# Mutating a minibinder against a HEAT repeat protein

The target is a PBS lyase HEAT domain protein repeat-containing protein from Planctomycetaceae.

Target sequence: MTIEQLSTLLRLLANPTTPHTSLEMWDRISAFGWDDCVPVLIRELETGESDVKRLVMGVLWQEVEHLGPERVQPFVTFILPLLGDSDRLVRMAAIQAVRDLHLQESITLLRRIVCEDDRPLAAEALVALMELDSDLLDDLVEAARARTDR

Starting binder: SEIEEILEKFREIIEEYGEELMDSEGLPPSEKREIRRKYRFKIRTFVFLHIDPVQDFLFSLLAS

This is the structural model for those sequences.
């Protein structure tokens, strides 16, 4: 299977009218071999259509338990910009991906989303922050108390 | 204060979640996923109810 064939498969699987299951999707992608998929998956995160970007992030999340953090690492710099994507569904998928992949590098961007994005995305970003930064809530309580004491 | 009280309730939910996850260490992955889903829903609901004052407070801290 060529790189072009894999890209075509990803677009087919990202189409919501295409009948498939998560297991069928994994079987098709894994038959390629993970290391051979990586460049194609990265390209789609950079320049792919919104549906395909969302699919790729879902693929990474579902494989994280099998792949381990080292094999996720090449994708980090390509996922982080998607937190600012123009498509809100891509931004939502990116918030969920950084949470489930445990990407500590996302914390500053998530704080911006909490403050600036639509309420559903802000709420999801705050949920993600609480899971990624275990000290954050204690720090916020301390800051609120300091403000009251002034 | 109102924001301090909101954040304290938030902390209680997060601590309960952490305790339940710790107690679940020996459980199957499917049961751990249900615990995460339960508490993520609970946290999301609480945040959505109080998002305006929480956003204002966080913005004031992050902007400083």
């Amino acid at each position: 299977m060529t790189i072009e064939q894999l890209s075509t498969l990803l677009r087919l699987l990202a189409n919501p009218t295409t009948p498939h299951t998560s297991l069928e999707m994994w079987d098709r992608i894994s038959a390629f071999g993970w290391d051979d998929c990586v460049p194609v998956l990265i390209r789609e995160l950079e320049t792919g259509e919104s549906d395909v970007k969302r699919l790729v992030m879902g693929v990474l999340w579902q494989e994280v338990e099998h792949l381990g953090p080292e094999r996720v690492q090449p994708f980090v710099t390509f996922i982080l910009p998607l937190l600012g994507d123009s498509d809100r569904l891509v931004r939502m998928a990116a918030i969920q991906a950084v949470r489930d992949l445990h990407l500590q590098e996302s914390i500053t961007l998530l704080r911006r989303i909490v403050c600036e994005d639509d309420r559903p995305l802000a709420a999801e970003a705050l949920v993600a922050l609480m899971e990624l930064d275990s000290d954050l809530l204690d720090d916020l309580v301390e800051a609120a108390r300091a403000r009251t004491d002034r | 204060s109102e924001i301090e009280e909101i954040l304290e309730k938030f902390r209680e939910i997060i601590e309960e979640y952490g305790e339940e996850l710790m107690d679940s260490e020996g459980l199957p992955p499917s049961e751990k996923r249900e615990i995460r889903r339960k508490y993520r829903f609970k946290i999301r609901t609480f945040v959505f109810l109080h998002i305006d004052p929480v956003q204002d407070f966080l913005f004031s801290l992050l902007a400083s």

All structures and binding outcomes here are computed predictions, and none has been measured.

## L7M and I51S

What happens with methionine at position 7 in the binder's first helix and serine at 51 in its second?

Prediction: binding is weaker, and the parent sequence stays. Leu7 packed against the target's Leu140 and Val141, and Ile51 against its Arg119. The mutant has no reliable pose, so neither loss can be singled out.

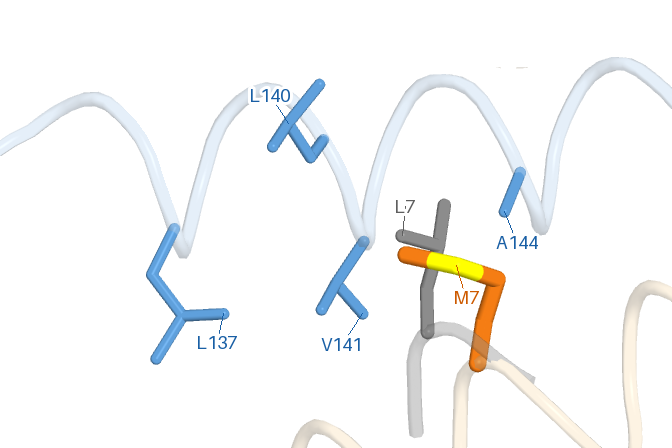
L7M near target Leu140 and Val141, with the old side chain gray, the new one orange and target residues blue. Dashes in these pictures mark polar contacts in a single prediction; only those that persist from model to model count as bonds in the text.

## L61N and L62K

Can two leucines near the binder's C-terminus become polar?

Prediction: binding is about the same, so neither mutation is kept. Leu61 lay against the target's Ala143 and Leu62 against its Arg111. Asn61 only grazes target Arg147 and Lys62 finds no lasting partner, suggesting that these leucines contribute little.

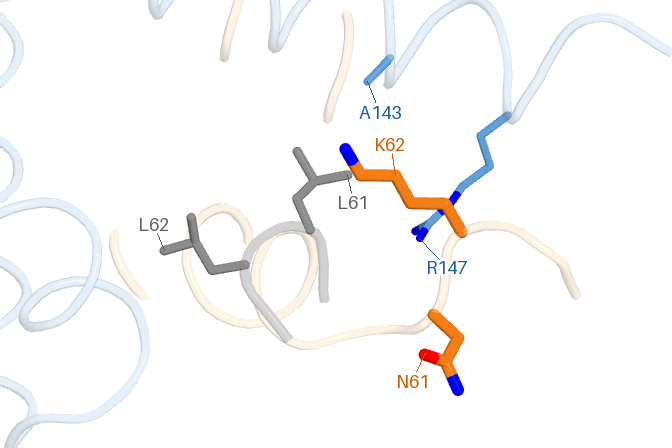
L61N and L62K near target Ala143 and Arg147, with the old binder overlaid on the new pose.

## L58E and L62Y

What about glutamate and tyrosine late in the second helix?

Prediction: binding hardly changes, and the parent sequence stands. Leu58 packed on the target's Val114 and Leu140, whereas Glu58 just brushes its Arg150. Tyr62 skims target Arg111 and Asp139. The pose shifts, and new hydrogen bonds to target Glu131 and Arg119 may offset the lost packing.

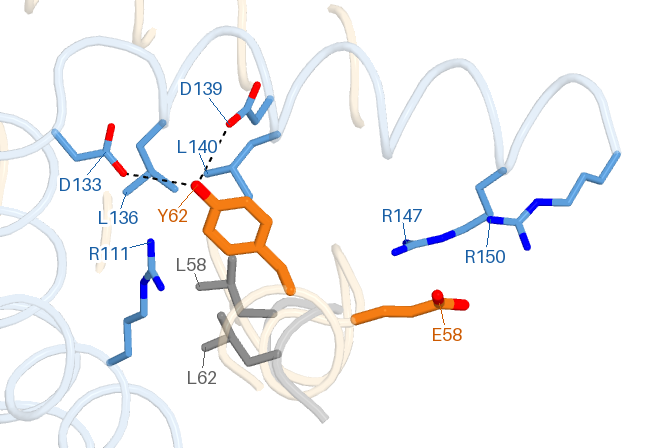
L58E and L62Y with target Arg111, Asp139, Leu140 and Arg150.

## F10L and L61V

How does the binder fare with a smaller hydrophobic residue in each helix?

Prediction: binding is stronger, and this mutant becomes the parent sequence. Leu10 keeps the target's Met130 and Leu137 but gives up Phe10's contact with its Leu126. Position 61 moves from target Ala143 to Leu140. Smaller side chains may let the helices settle better, though the gain cannot be assigned to either one.

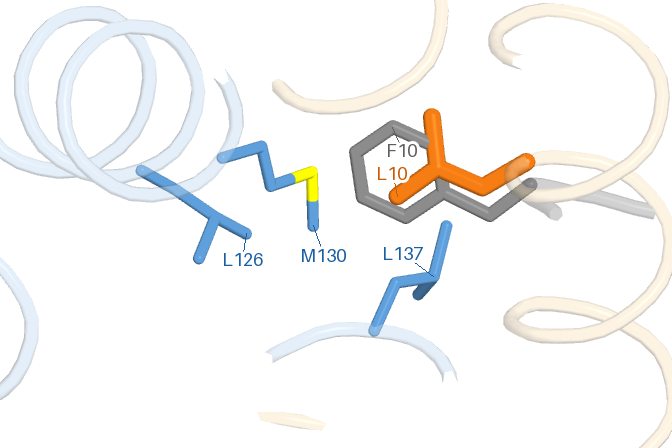
F10L with target Leu126, Met130 and Leu137.

## F57L and L58V

Does similar trimming at two neighbors in the second helix matter?

Prediction: there is no real change in binding, and both mutations are dropped. Like Phe57, Leu57 covers the target's Leu140, Ala143, Ala144 and Arg147. Val58 holds target Leu140 but loses Val114. An aromatic ring seems optional at 57.

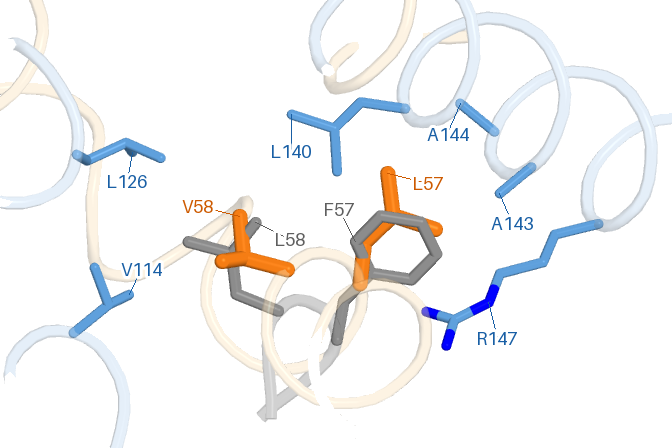
F57L and L58V with target Val114, Leu140, Ala143, Ala144 and Arg147.

## L7Q

Can glutamine stand in for this leucine in the first helix?

Prediction: binding weakens, so Leu7 stays. It sat among the target's Leu137, Leu140 and Val141, while Gln7 merely grazes its Arg147. The pose shifts, and the binder's Glu4 and Glu8 lose their salt bridges to target Arg145. A polar amide probably suits this greasy patch poorly.

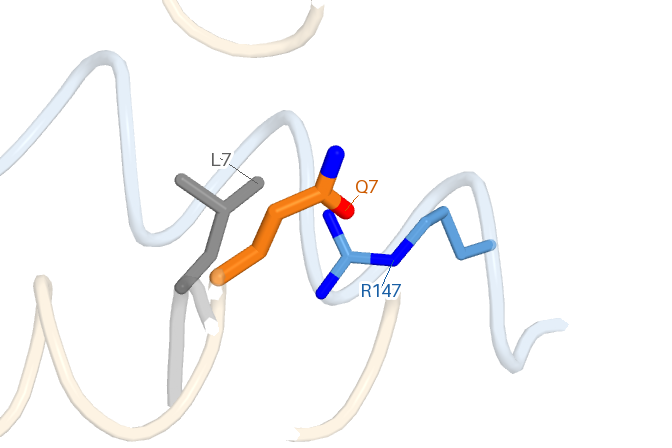
L7Q near target Arg147, with the old binder overlaid on the new pose.

## R11Y and L62I

What follows from tyrosine in the first helix and isoleucine near the C-terminus?

Prediction: the mutant binds more weakly and is set aside. Arg11 packed on the target's Leu137 and Val141 and paired with its Asp138; Tyr11 retains only Leu137. Ile62 keeps target Arg111 and trades Val114 for Leu140. Since position 62 tolerated larger changes earlier, the lost salt bridge is the likelier cause.

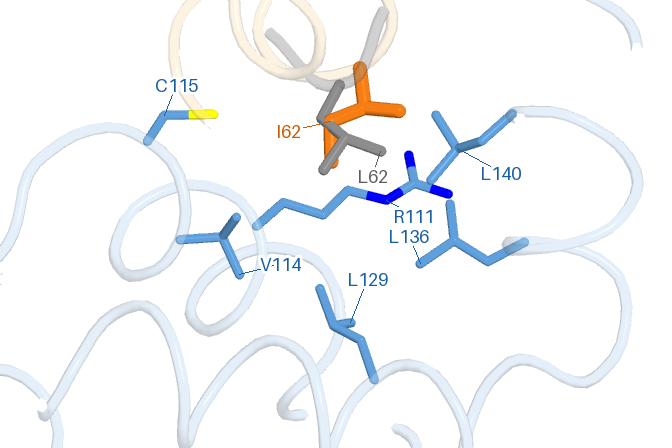
L62I with target Arg111, Val114 and Leu140.

## F57M

Will a flexible methionine serve in place of this second-helix ring?

Prediction: binding is essentially unchanged, and Phe57 remains. Met57 loses the target's Leu140 but still lies across its Ala143, Ala144 and Arg147. This surface appears to accept several sizeable nonpolar shapes.

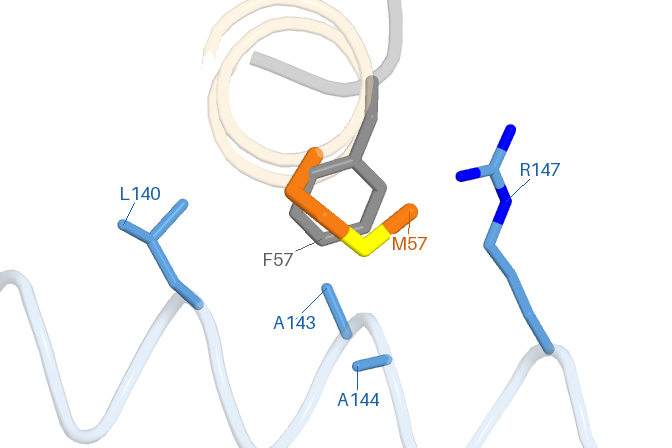
F57M with target Leu140, Ala143, Ala144 and Arg147.

## I3D and L10Q

What if two hydrophobic residues in the first helix turn polar?

Prediction: binding is much weaker, and the parent sequence is retained. Ile3 only brushed the target's Ala144, but Leu10 packed on its Met130 and Leu137. No dependable pose emerges. Putting an amide on that nonpolar patch is a plausible cause, although Asp3 may share the blame.

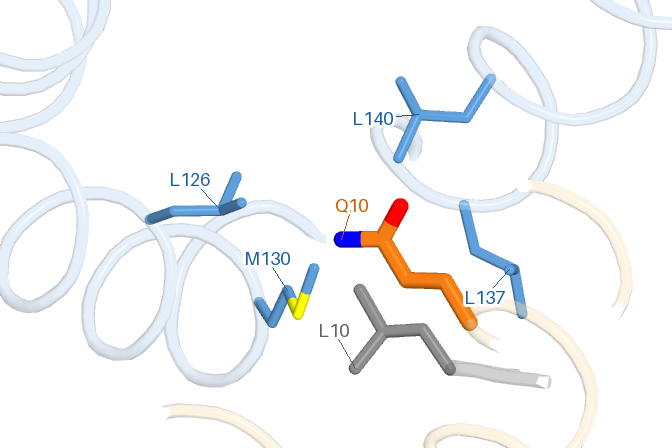
L10Q near target Leu126, Met130, Leu137 and Leu140.

## E8L and R40Y

What comes of replacing a charged residue in each helix?

Prediction: binding strengthens, and both mutations are carried forward. Leu8 exchanges Glu8's salt bridge with the target's Arg145 for packing on its Val141. Arg40 paired with target Asp100 and Glu131 but sat close to the like-charged Arg99. Tyr40 packs on target Arg99, Glu124 and Val127 and hydrogen-bonds to Glu124. Added packing and relief from repulsion could both contribute.

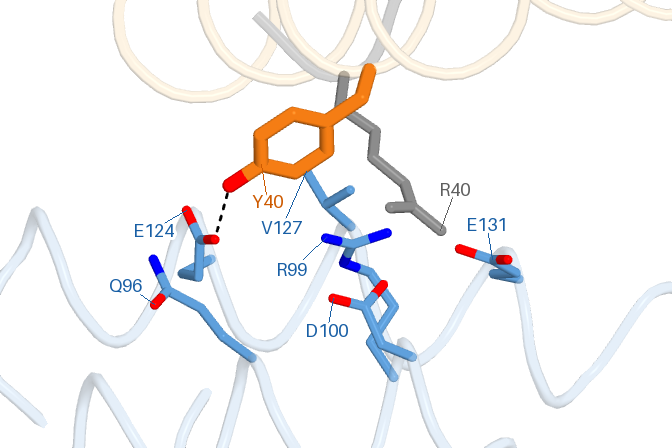
R40Y with target Arg99, Asp100, Glu124, Val127 and Glu131.

## L10V and F57Q

How do valine in the first helix and glutamine in the second fare together?

Prediction: far weaker binding results, so neither is adopted. The shorter Val10 reaches the target's Met130 but no longer its Leu137. Gln57 abandons Phe57's contacts with target Leu140, Ala143 and Ala144, and scarcely meets Arg147. Both sites lose nonpolar cover, which probably explains the drop.

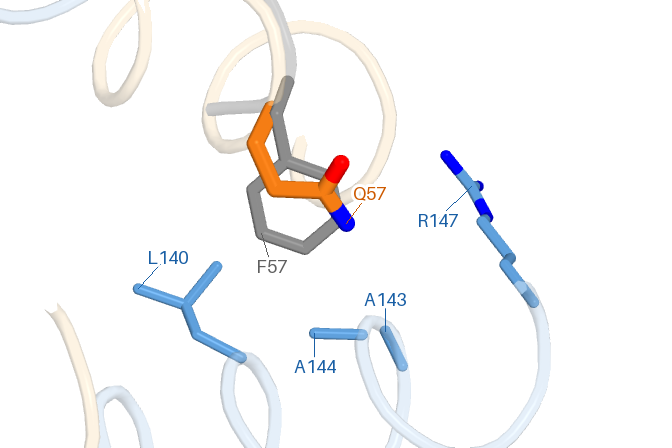
F57Q with target Leu140, Ala143, Ala144 and Arg147.

## E4D and S60N

Do conservative polar swaps near the two ends of the binder matter?

Prediction: binding is weaker, and the parent sequence holds. Glu4 formed a salt bridge with the target's Arg145, which the shorter Asp4 hardly reaches. Asn60 loses Ser60's hydrogen bond to target Arg147. Polar contacts depend on reach and geometry, and either loss could be responsible.

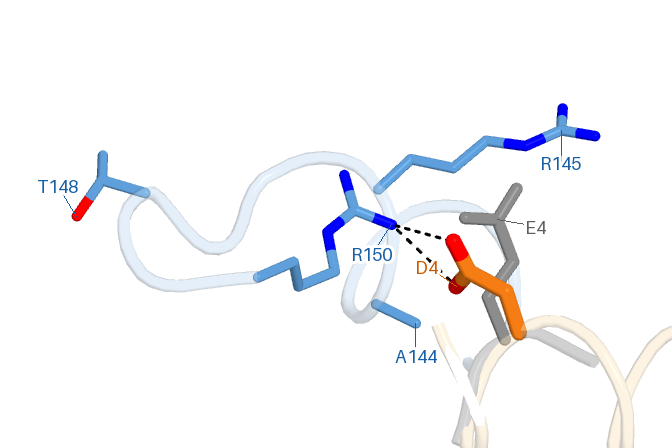
E4D with target Ala144, Arg145 and Thr148.

## Q55F and S64N

What does a ring in the second helix do, together with asparagine at the binder's tip?

Prediction: the mutant binds more strongly and takes over as the parent sequence. Gln55 hydrogen-bonded to the target's Arg119 and the backbone of its Val114; Phe55 packs on Arg119 instead. Neither Ser64 nor Asn64 holds a contact, making Phe55 the likelier contributor, though it is not tested alone. The binder's Arg36 also gains a salt bridge to target Glu65.

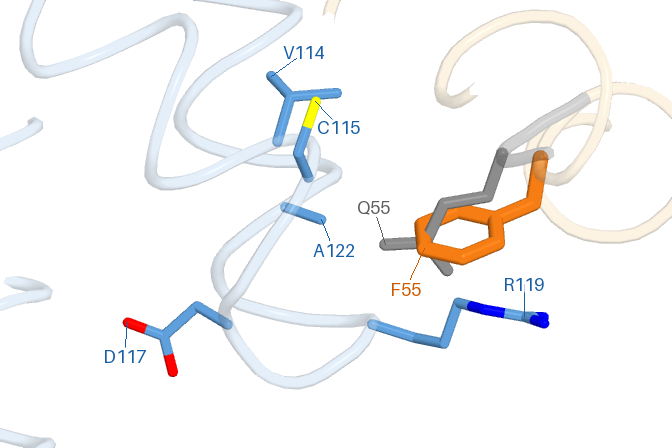
Q55F with target Val114, Arg119 and Ala122.

## Y40E and I43Y

What if position 40 becomes acidic and a tyrosine appears one turn along the second helix?

Prediction: binding is much weaker, and the mutant is discarded. Tyr40's contacts with the target's Val127 and Glu124 disappear. Glu40 bonds with target Gln96 and Arg99 but lies near the negative Asp100. Tyr43 packs on target Val127, which Ile43 only grazed, and hydrogen-bonds to Arg99. These additions apparently fail to compensate.

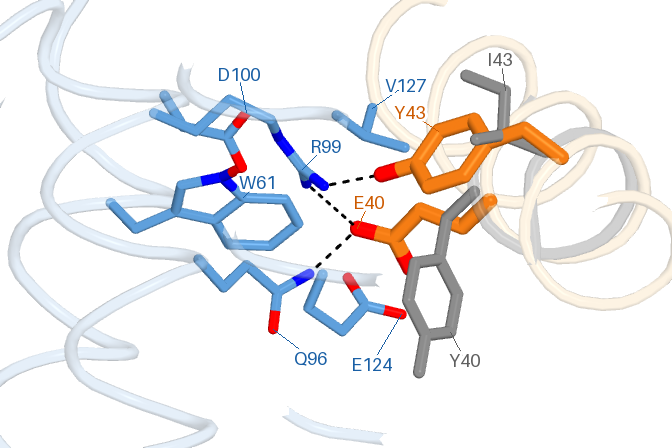
Y40E and I43Y with target Gln96, Arg99, Asp100 and Val127, the old binder overlaid on the new pose.

## L7Q and Y40M

How does glutamine at 7 combine with methionine at 40, in the other helix?

Prediction: binding falls sharply, leaving the parent sequence in place. With no trustworthy pose, the new contacts are unknown. Gln7 was already unfavorable alone, and Met40 lacks the hydroxyl that Tyr40 offered the target's Glu124, so both may cost something.

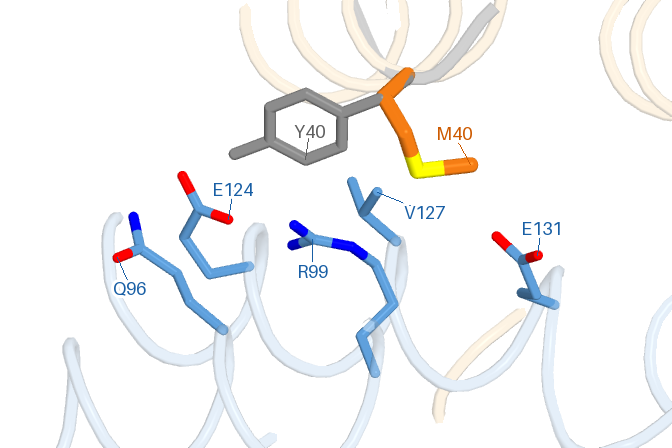
Y40M near target Arg99, Glu124 and Val127, with the mutant overlaid on the earlier pose.

## L62W

Is there room for tryptophan near the binder's C-terminus?

Prediction: binding is stronger, and Trp62 joins the parent sequence. Leu62 was touching only the target's Val114, while the broad indole spans its Arg111, Val114 and Cys115. The binder's Phe55 also gains target Val114 and Ala122. A position that tolerates substitution can evidently still have packing to gain.

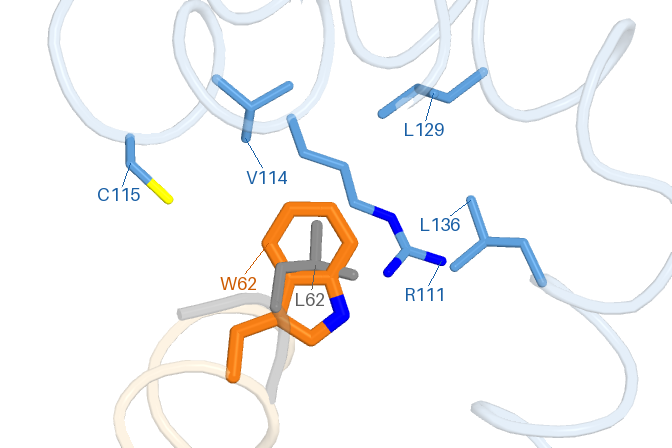
L62W with target Arg111, Val114 and Cys115.

## Y40E

What does this second-helix glutamate do by itself?

Prediction: it weakens binding, so Tyr40 stays. Glu40 forms a salt bridge with the target's Arg99, but sits near its acidic Asp100 and Glu124, and loses Val127 and the hydrogen bond to Glu124. Arginine here also met a like charge, suggesting that a neutral ring suits this mixed surface better.

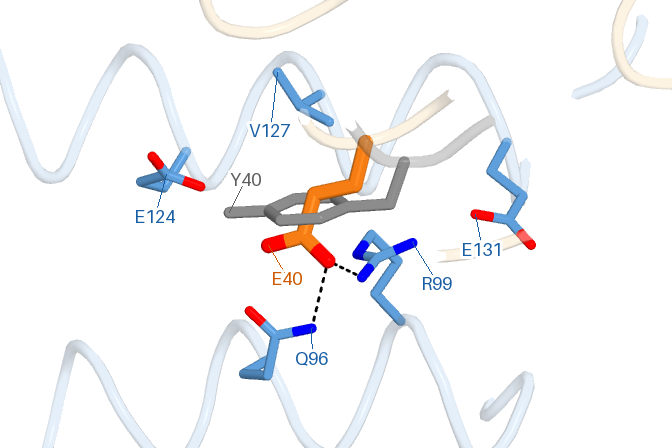
Y40E with target Arg99, Glu124 and Val127.

## L58M and W62F

Can methionine and phenylalanine replace their hydrophobic relatives late in the second helix?

Prediction: binding is far weaker, and neither is kept. Met58 retains Leu58's contacts with the target's Leu126 and Leu140. Phe62 keeps Trp62's partners and adds target Leu136. The binder's Val47 loses target Met130, but the contacts do not explain so large a drop.

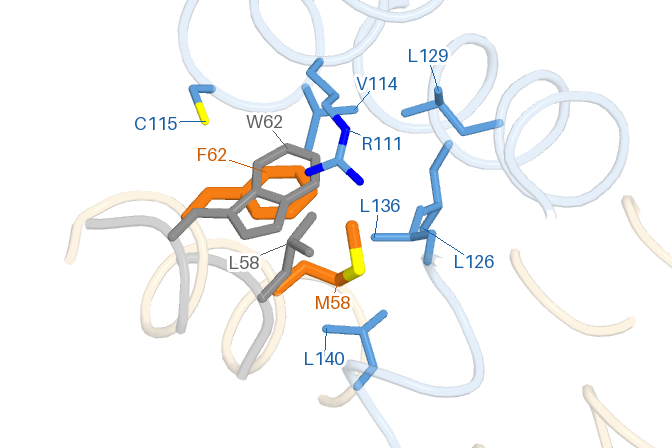
L58M and W62F with target Arg111, Val114, Cys115, Leu126, Leu136 and Leu140.

## What the predictions favor

The best design carries E8L, F10L, R40Y, Q55F, L61V, L62W and S64N, and its predicted binding is far stronger than the starting binder's.

Final sequence: SEIEEILLKLREIIEEYGEELMDSEGLPPSEKREIRRKYYFKIRTFVFLHIDPVFDFLFSVWAN

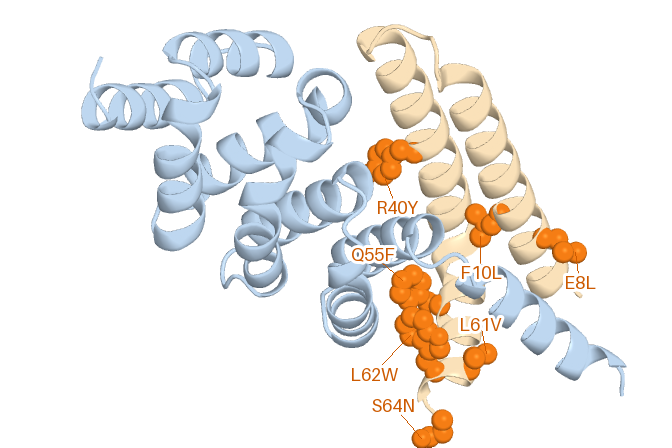
The final complex, with the target pale blue, the binder pale orange and the mutated side chains as orange spheres.

The predictions favor nonpolar cover for the target's Met130, Leu137, Leu140, Val141, Ala143 and Ala144. The binder supplies it with leucines at 7, 8 and 10 and phenylalanine at 57, where leucine or methionine also serves. Aromatic residues are favored elsewhere: Tyr40 against target Arg99, Glu124 and Val127, Phe55 against its Arg119, and Trp62 over its Arg111, Val114 and Cys115.

The favored designs also keep the binder's Glu4, Arg11 and Ser60 paired with target Arg145, Asp138 and Arg147, respectively, though none is tested alone. Glutamine at 7 and glutamate at 40 are the clearest things to avoid. Evidence from paired mutations also argues against polar residues at 10 or 57, and against changing Leu58 and Trp62 together.